The target is a YlxR domain-containing protein from Thermus: MKHVPIRMCVACRRRRPKGELLRILVTEEGFVIDPSGKRPGRGAYVCPDSPECRSEKRLRRFAGAKARALAEALAAYLGGEDGQGKDLPAG

The starting binder is an antibody Fv, numbered sequentially along each chain: VH: EVKLQESGAELVKPGASVKLSCKASGYTFTIYYMDWVKQRPGQGLEWIGNILPDILKTNYNEKFKNKATLTVDTSSSTAYMQLSSLTSDDSAVYYCARLWIYVVVTKNNEGGFWGQGTSVTVSS VL: DIVMTQSQKFMSTSVGDRVSITCKASQNINYLLSWYQQKPGKSPKPLIYWGTKRATGVPDRFTGSRSGTDFTLTISNVQSEDLADYFCEQHRSSPYTFGAGTKLELK

Backbone model:
């Protein structure tokens, strides 16, 4: 039986298969979106298909003072309020 | 302070190869893509490709896939681009740039950084 | 490939004017667009990233905006040092592509 890794979204705290979540690297310089899921370092995860999970309010527990900047960046990457989070750029 | 220092101008003959360098400082080299861009007079800017040093992932513009080879040396924080089988169409200014690498929150230097450019002249 | 169209190759202006430079994407790129300024003999300088955010050190007279696939760089109170070439670039999908540029010049 194939094991499917489970991770928790830092915004809504729901547990989902890792492949359904967008990985965010946590670095001393800030946050880095990791669509590959394979980059080395400490990862956090966010639901790409729920606009609420990329709002400043929902991200504050995780990101603290950087929550607004993270929300703006996720909106730019995932398509903002329109919910186009499944359409990942090449890269 | 982020700085991208490119290698000096090159004068080369048709059919030869050249390897350009881009030394990065002032940021964590391994977590950002390094992009390469070509500019010929009057022809605007063309994206050649990029490389992500931590996993050695490369992406090439198909137009340049058989022309350019992107590599890095993480111990020296240096990116390289080799251009092969040079023709007069390869005469241009080449930039390295830290444009965008899915970085969504960084320090005050958001928006990217460009090297000073390397002029390559291919002449017989 | 995503085509980025800057329909005006040249725009004439005077110091103190307000100008708008446009860039249209051939398909949805969300906000994954940058604006650059380039002066003769210099490398491009980032002005705007993510469609609307000013890069560090860019004066607030430069603003970026988006309406669907139409992106606009607006320069209010144009200064003589703003006379340059302006390019957009999309970062939505590989290959990343640039507009052909708009040259801002004095009347």

All structures and binding effects described here are computed predictions, not measurements.

Heavy-chain Lys57 rests against target Gly91, heavy-chain Tyr102 meets target Ile33 and Tyr77, and heavy-chain Thr106 grazes target Glu29. Is a variant with Lys57 to Asn, Tyr102 to Phe and Thr106 to Pro worth pursuing for binding?

Not for binding, which is predicted to be about the same, so the starting design remains the running best. Phe102 keeps both partners and its backbone hydrogen bond with Ile33, suggesting that the hydroxyl is dispensable. Asn57 hardly reaches Gly91, and Pro106 has no lasting contact.

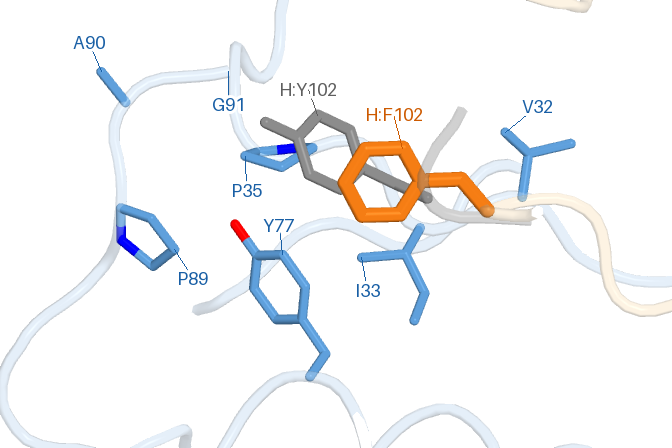
Heavy-chain Tyr102 to Phe, with the old side chain gray, the new one orange, and target residues including Ile33 and Tyr77 blue. The close-ups each come from a single predicted structure, whose polar contacts are dashed; the discussion ignores those that don't recur across predictions.

Heavy-chain Tyr33 hydrogen-bonds to the backbone of target Gly91, heavy-chain Leu99 has no stable target contact, and heavy-chain Val105 brushes target Glu29. Is the effect of Tyr33 to Ser, Leu99 to Asn and Val105 to Ser on affinity positive, negative, or null?

Positive in the prediction, and all three edits enter the running best. Ser33 and Asn99 do not engage the target, but the Ser105 backbone bonds to target Lys66, and heavy-chain Thr106 gains hydrogen bonds to the backbone of target Glu28 and Glu29. This polar network may outweigh the contacts lost, though no single edit can be credited.

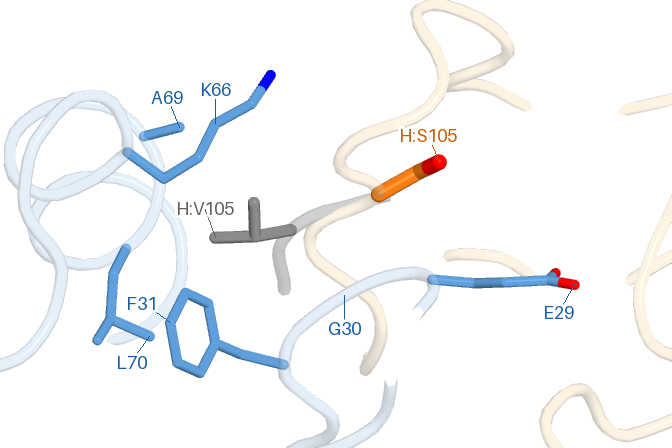
Heavy-chain Val105 to Ser, near target Glu29, Gly30 and Lys66.

The backbone of heavy-chain Thr30 hydrogen-bonds to target Arg39. What is the expected binding outcome of Thr30 to Ser?

Probably unchanged binding, so Thr30 stays. Serine retains only a glancing contact with Arg39, which suggests that neither this hydrogen bond nor the threonine methyl contributes much.

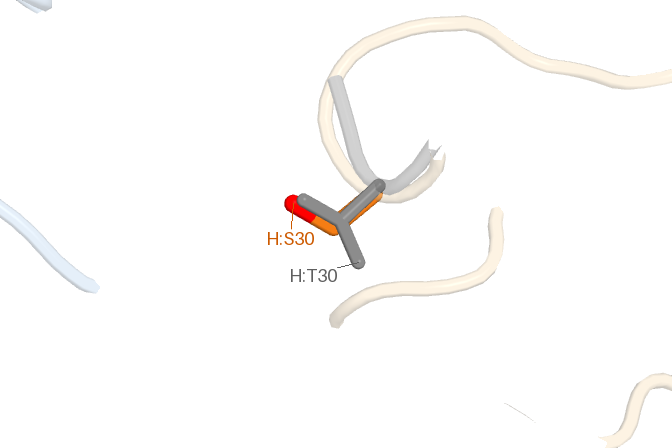
Heavy-chain Thr30 to Ser, with no target residue close enough to be drawn.

Heavy-chain Asp54 forms a salt bridge with target Arg39, and heavy-chain Lys57 now has no regular partner. Light-chain Asn30 bonds to the backbone of target Tyr77. How would binding shift if the binder took on Asp54 to Leu, Lys57 to Ile and Asn30 to His?

It is predicted to weaken greatly, and the variant is dropped. Leu54 touches target Pro40 but cannot pair with a charge, Ile57 skims target Lys38, and His30 lies against target Leu78 and Gly79 without the hydrogen bond. The lost polar interactions are a plausible cause, although their shares cannot be separated here.

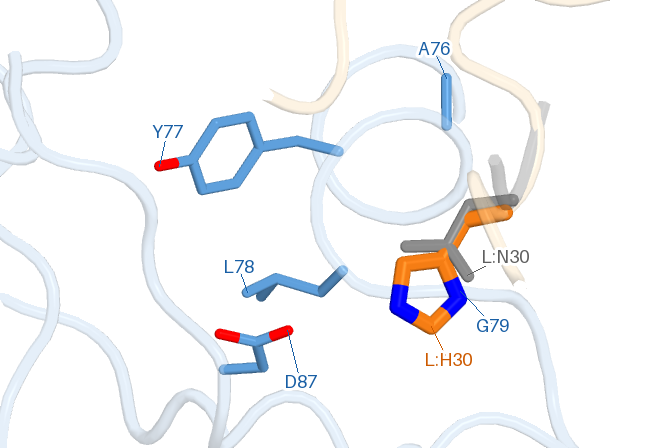
Light-chain Asn30 to His, beside target Tyr77, Leu78 and Gly79.

Heavy-chain Asn59 makes no consistent contact with the target. Is the Asn59 to Gln variant worth pursuing for binding?

Not for binding, as the computed result is about level, and Asn59 stays. The longer amide also finds no partner, so there is apparently little to gain or lose.

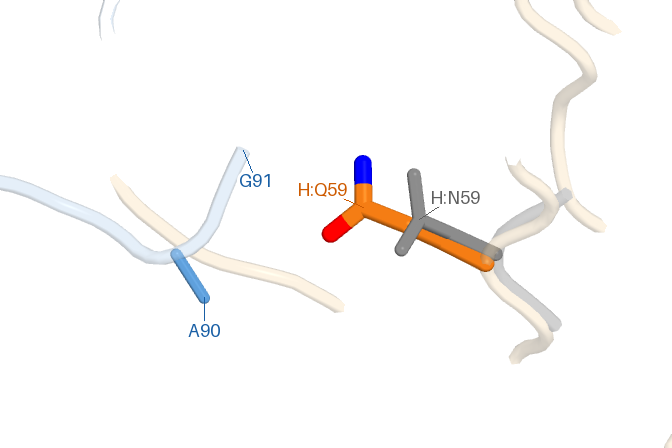
Heavy-chain Asn59 to Gln, with target Ala90 and Gly91.

Heavy-chain Asp54 sits against target Pro40 while pairing with target Arg39. Is the effect of Asp54 to Phe alone on affinity positive, negative, or null?

Strongly negative, by prediction, so Asp54 is retained. The ring still meets Pro40, but the salt bridge disappears, and heavy-chain Ile55 also loses Arg39. This isolated edit suggests that hydrophobic bulk cannot replace a carboxylate facing the positively charged arginine.

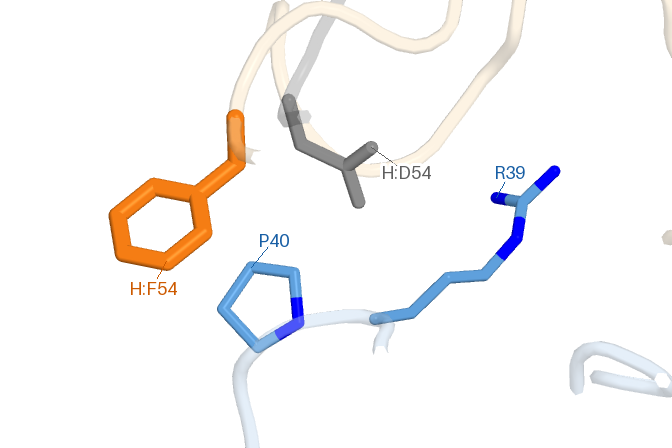
Heavy-chain Asp54 to Phe, beside target Arg39 and Pro40.

In the running best, light-chain Arg92 only grazes target Pro89. What is the expected binding outcome of Arg92 to Lys?

Probably no change in binding, and the edit is not kept. Lysine preserves the positive charge and makes no sustained contact, so the exchange seems to disturb little of importance.

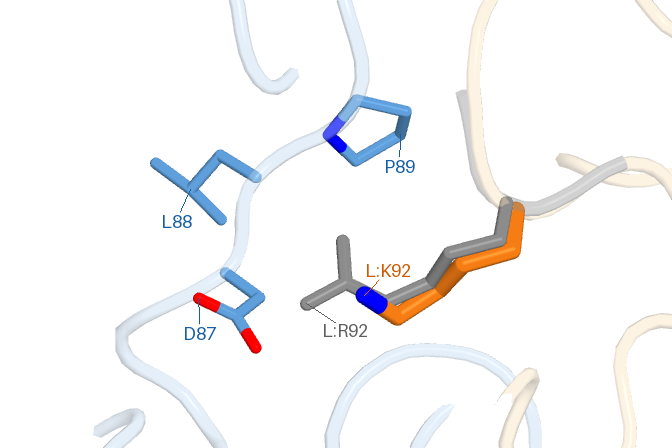
Light-chain Arg92 to Lys, near target Asp87, Leu88 and Pro89.

Heavy-chain Thr30 and Asp54 both engage target Arg39, through a backbone hydrogen bond and a salt bridge respectively. How would binding shift with Thr30 to Val and Asp54 to Ser?

It would likely weaken, according to the model, and neither edit is carried forward. Val30 scarcely reaches Arg39, while Ser54 keeps only target Pro40, and heavy-chain Ile55 trades Arg39 for target Lys38. Since serine at position 30 gives up the same hydrogen bond without evident cost, the missing charge at 54 is the likelier cause.

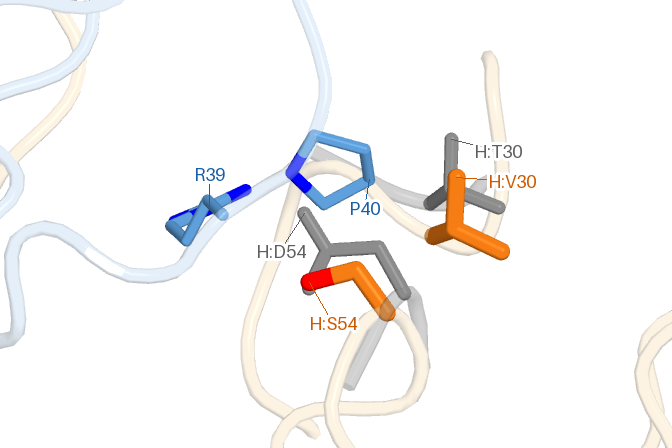
Heavy-chain Asp54 to Ser and Thr30 to Val, with target Arg39 and Pro40.

Light-chain Tyr31 leans on Ala76 in a target helix. Is the Tyr31 to Gly variant worth pursuing for binding?

Yes, it is predicted to bind better and becomes the running best. Gly31 forms a backbone-to-backbone hydrogen bond with Ala76. Light-chain Leu32 also reaches target Pro89, and heavy-chain Tyr102 bonds to the backbone of target Ala90. Removing the ring probably lets the loop approach the helix closely enough for the main chains to meet.

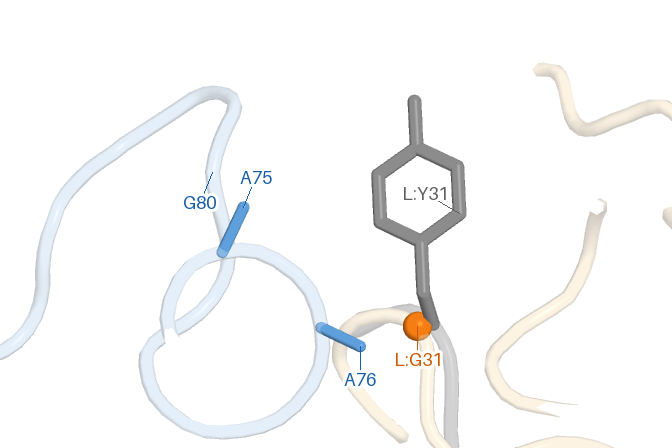
Light-chain Tyr31 to Gly, beside target Ala75, Ala76 and Gly80.

Heavy-chain Trp100, in CDR-H3, has no persistent target contact. Is the effect of Trp100 to Ser on affinity positive, negative, or null?

Positive, as modelled, and Ser100 joins the running best. Serine has no target partner either, so its own contacts do not explain the gain. Nearby, however, heavy-chain Tyr102 and Val104 settle against target Ile33 and Phe31 respectively. Shedding bulk may help the loop fit along the target strand.

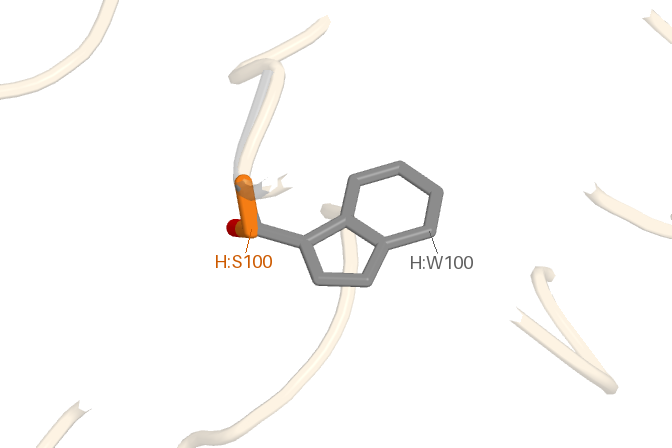
Heavy-chain Trp100 to Ser, with no target residue near enough to appear.

Heavy-chain Tyr27 brushes target Glu29, heavy-chain Asp54 pairs with target Arg39, and light-chain Asn30 bonds to the backbone of target Tyr77. What is the expected binding outcome of Tyr27 to Arg, Asp54 to Thr and Asn30 to Phe?

Probably much diminished binding, so the running best stands. Arg27 remains marginal to Glu29 despite their opposite charges. Thr54 and Phe30 keep contact with target Pro40 and Gly79 respectively, but forfeit the salt bridge and the hydrogen bond. This fits the earlier replacements of Asp54, though the other edits may add to the loss.

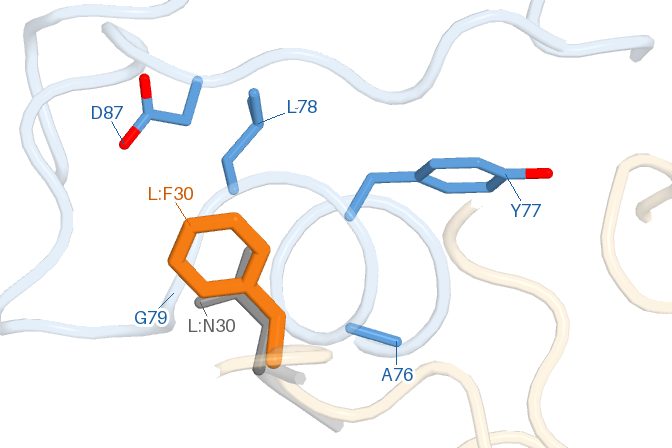
Light-chain Asn30 to Phe, near target Tyr77, Leu78 and Gly79.

Heavy-chain Ile55 lies along target Arg39. How would binding shift if the binder took on Ile55 to Asp?

It is not expected to shift, and Ile55 stays. Asp55 makes only faint contact with target Arg39 and Pro40 and forms no salt bridge. With heavy-chain Asp54 already serving the arginine, another acid may have little to add.

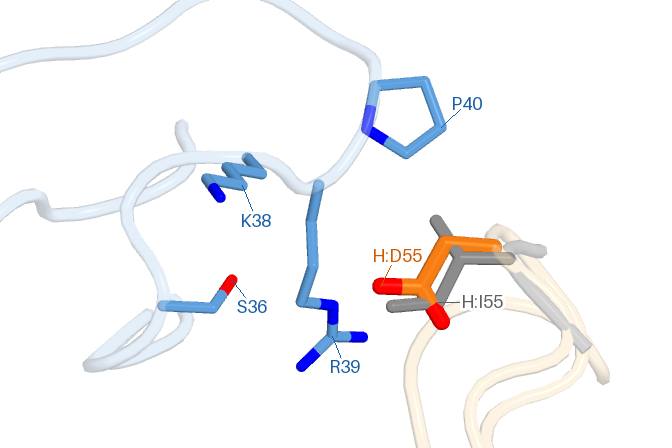
Heavy-chain Ile55 to Asp, with target Lys38, Arg39 and Pro40.

Heavy-chain Val104 nestles among target Phe31, Ala69 and Leu70, and heavy-chain Lys107 touches target Glu29. Light-chain Leu32 meets target Ala76, Tyr77 and Pro89. Is a variant with Val104 to Ile, Lys107 to Glu and Leu32 to Trp worth pursuing for binding?

No, its predicted binding is far worse, and it is set aside. Ile104 additionally reaches target Ile33 and Ala73, and Trp32 bonds to the helix backbone but loses Pro89. Glu107 leaves Glu29, while heavy-chain Ser105 and Thr106 lose hydrogen bonds to target Lys66, Glu28 and Glu29, although Ser105 gains another to Glu29. Charge repulsion or crowding by the larger side chains could be responsible.

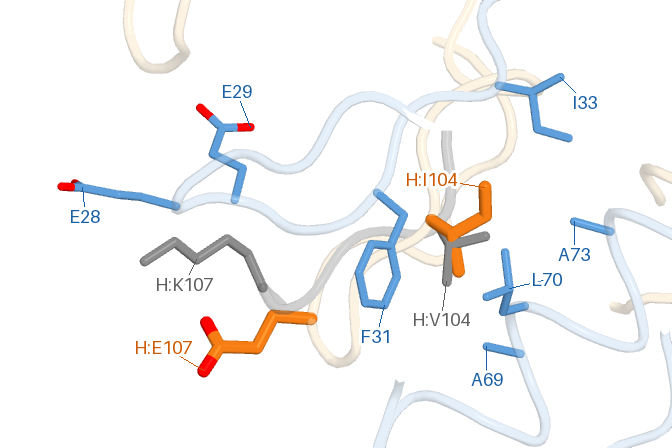
Heavy-chain Val104 to Ile and Lys107 to Glu, with target Glu29, Phe31, Ile33 and Leu70.

Heavy-chain Tyr102 now contacts target Ile33, Tyr77 and Gly91, whereas heavy-chain Gly112 has no stable target partner. Is the effect of Tyr102 to Leu and Gly112 to Asp on affinity positive, negative, or null?

The computed effect is positive, and both edits pass into the running best. Leu102 keeps those contacts and the backbone bond with Ile33, and adds target Pro35. A branched aliphatic side chain may fit this hydrophobic patch better than a flat ring. Asp112 does not engage the target, but an indirect contribution cannot be excluded.

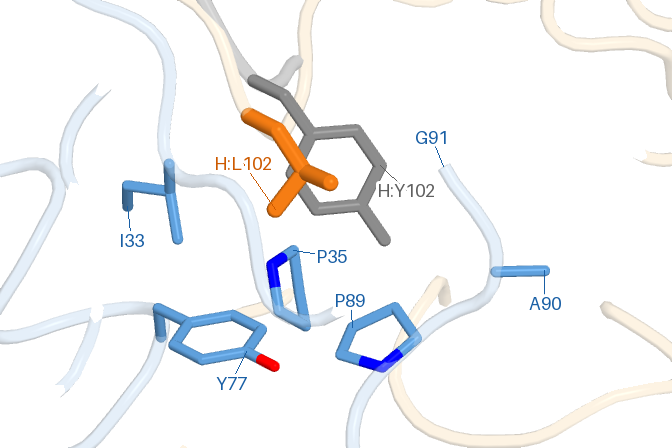
Heavy-chain Tyr102 to Leu, among target Ile33, Pro35, Tyr77 and Gly91.

Heavy-chain Leu102 occupies the patch formed by target Ile33, Pro35, Tyr77 and Gly91. What is the expected binding outcome of Leu102 to Gly?

Probably diminished binding, so leucine remains. The backbone bond with Ile33 survives, but the side-chain packing is gone. A new contact between heavy-chain Ile101 and Tyr77 apparently cannot make up for it, implying that this patch needs filling.

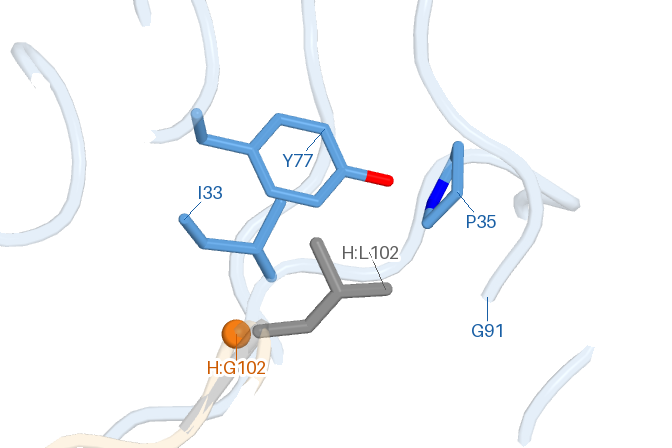
Heavy-chain Leu102 to Gly, with target Ile33, Pro35, Tyr77 and Gly91.

Heavy-chain Thr30 still bonds through its backbone to target Arg39. How would binding shift with Thr30 to Trp?

Predicted binding holds about steady, and the edit is not adopted. Tryptophan preserves the bond and reaches target Leu25 and Thr27, while heavy-chain Ile31 exchanges target Val32 for Glu29. With serine also tolerated, side-chain size seems to matter little here.

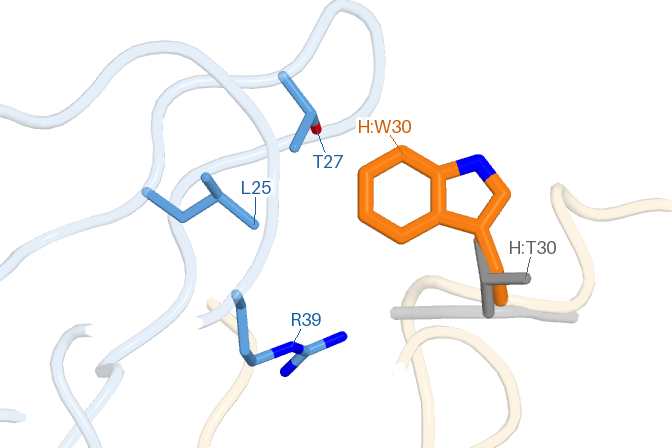
Heavy-chain Thr30 to Trp, near target Leu25, Thr27 and Arg39.

The backbone of heavy-chain Ser105 hydrogen-bonds to target Lys66. Is the Ser105 to Trp variant worth pursuing for binding?

No, it is modelled to bind worse, and serine is kept. Trp105 loses the bond and only skims target Glu29, Gly30 and Lys66, and heavy-chain Lys107 parts from Glu29. The large ring probably unsettles this stretch of the loop without finding a pocket of its own.

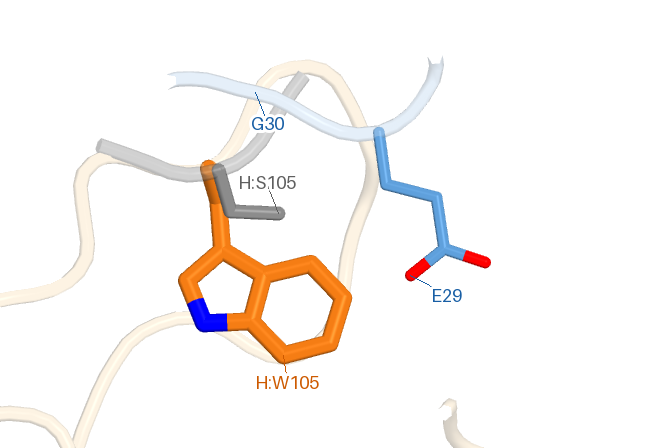
Heavy-chain Ser105 to Trp, beside target Glu29 and Gly30.

Light-chain Trp50 spans Glu72, Ala73 and Ala76 on the target helix. Is the effect of Trp50 to Phe on affinity positive, negative, or null?

Negative in the prediction, so Trp50 stays. Phenylalanine covers the alanines but not Glu72, which light-chain Lys53 now rests against, and heavy-chain Val104 loses its packing with target Phe31. The broader indole likely covers this helix face more fully.

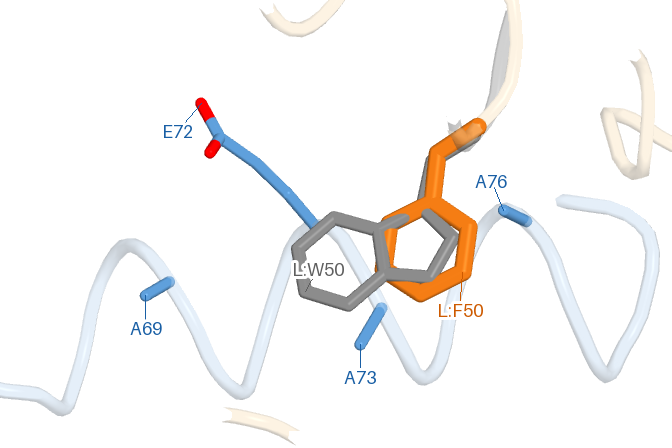
Light-chain Trp50 to Phe, with target Glu72, Ala73 and Ala76.

The overall best design is predicted to bind far better than the start. It carries heavy-chain Tyr33 to Ser, Leu99 to Asn, Trp100 to Ser, Tyr102 to Leu, Val105 to Ser and Gly112 to Asp, together with light-chain Tyr31 to Gly.

Its sequence is: VH: EVKLQESGAELVKPGASVKLSCKASGYTFTIYSMDWVKQRPGQGLEWIGNILPDILKTNYNEKFKNKATLTVDTSSSTAYMQLSSLTSDDSAVYYCARNSILVVSTKNNEGDFWGQGTSVTVSS VL: DIVMTQSQKFMSTSVGDRVSITCKASQNINGLLSWYQQKPGKSPKPLIYWGTKRATGVPDRFTGSRSGTDFTLTISNVQSEDLADYFCEQHRSSPYTFGAGTKLELK

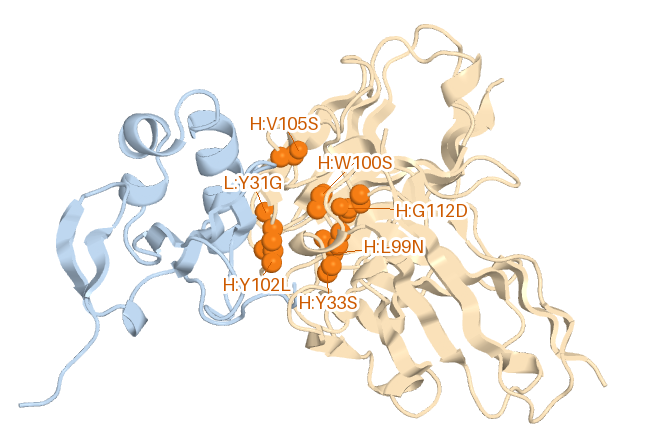
The whole final complex, with the target pale blue, the binder pale orange, and side chains that differ from the start as orange spheres.

Against this target, the predictions favor a heavy-chain CDR-H3 whose backbone pairs with target Phe31 and Ile33, with moderately sized hydrophobic side chains, Leu102 and Val104, filling the adjoining surface. They favor small residues at heavy-chain 100 and 105, with Thr106 bonding to the backbone of target Glu28 and Glu29. Heavy-chain 54 is best left as an aspartate facing target Arg39, since every variant replacing it is predicted to bind worse. Along the target helix, the preferred light-chain residues are a hydrogen-bonding Asn30, a minimal Gly31, an aliphatic Leu32 and a broad Trp50, though the evidence at 30 and 32 comes only from combined edits.

The predictions argue against removing the charge at heavy-chain 54, emptying heavy-chain 102, putting a bulky ring at heavy-chain 105 or shrinking light-chain 50. The single edits tried at heavy-chain 30, 55 and 59 and light-chain 92 make little difference, and extra contacts alone do not guarantee better predicted binding.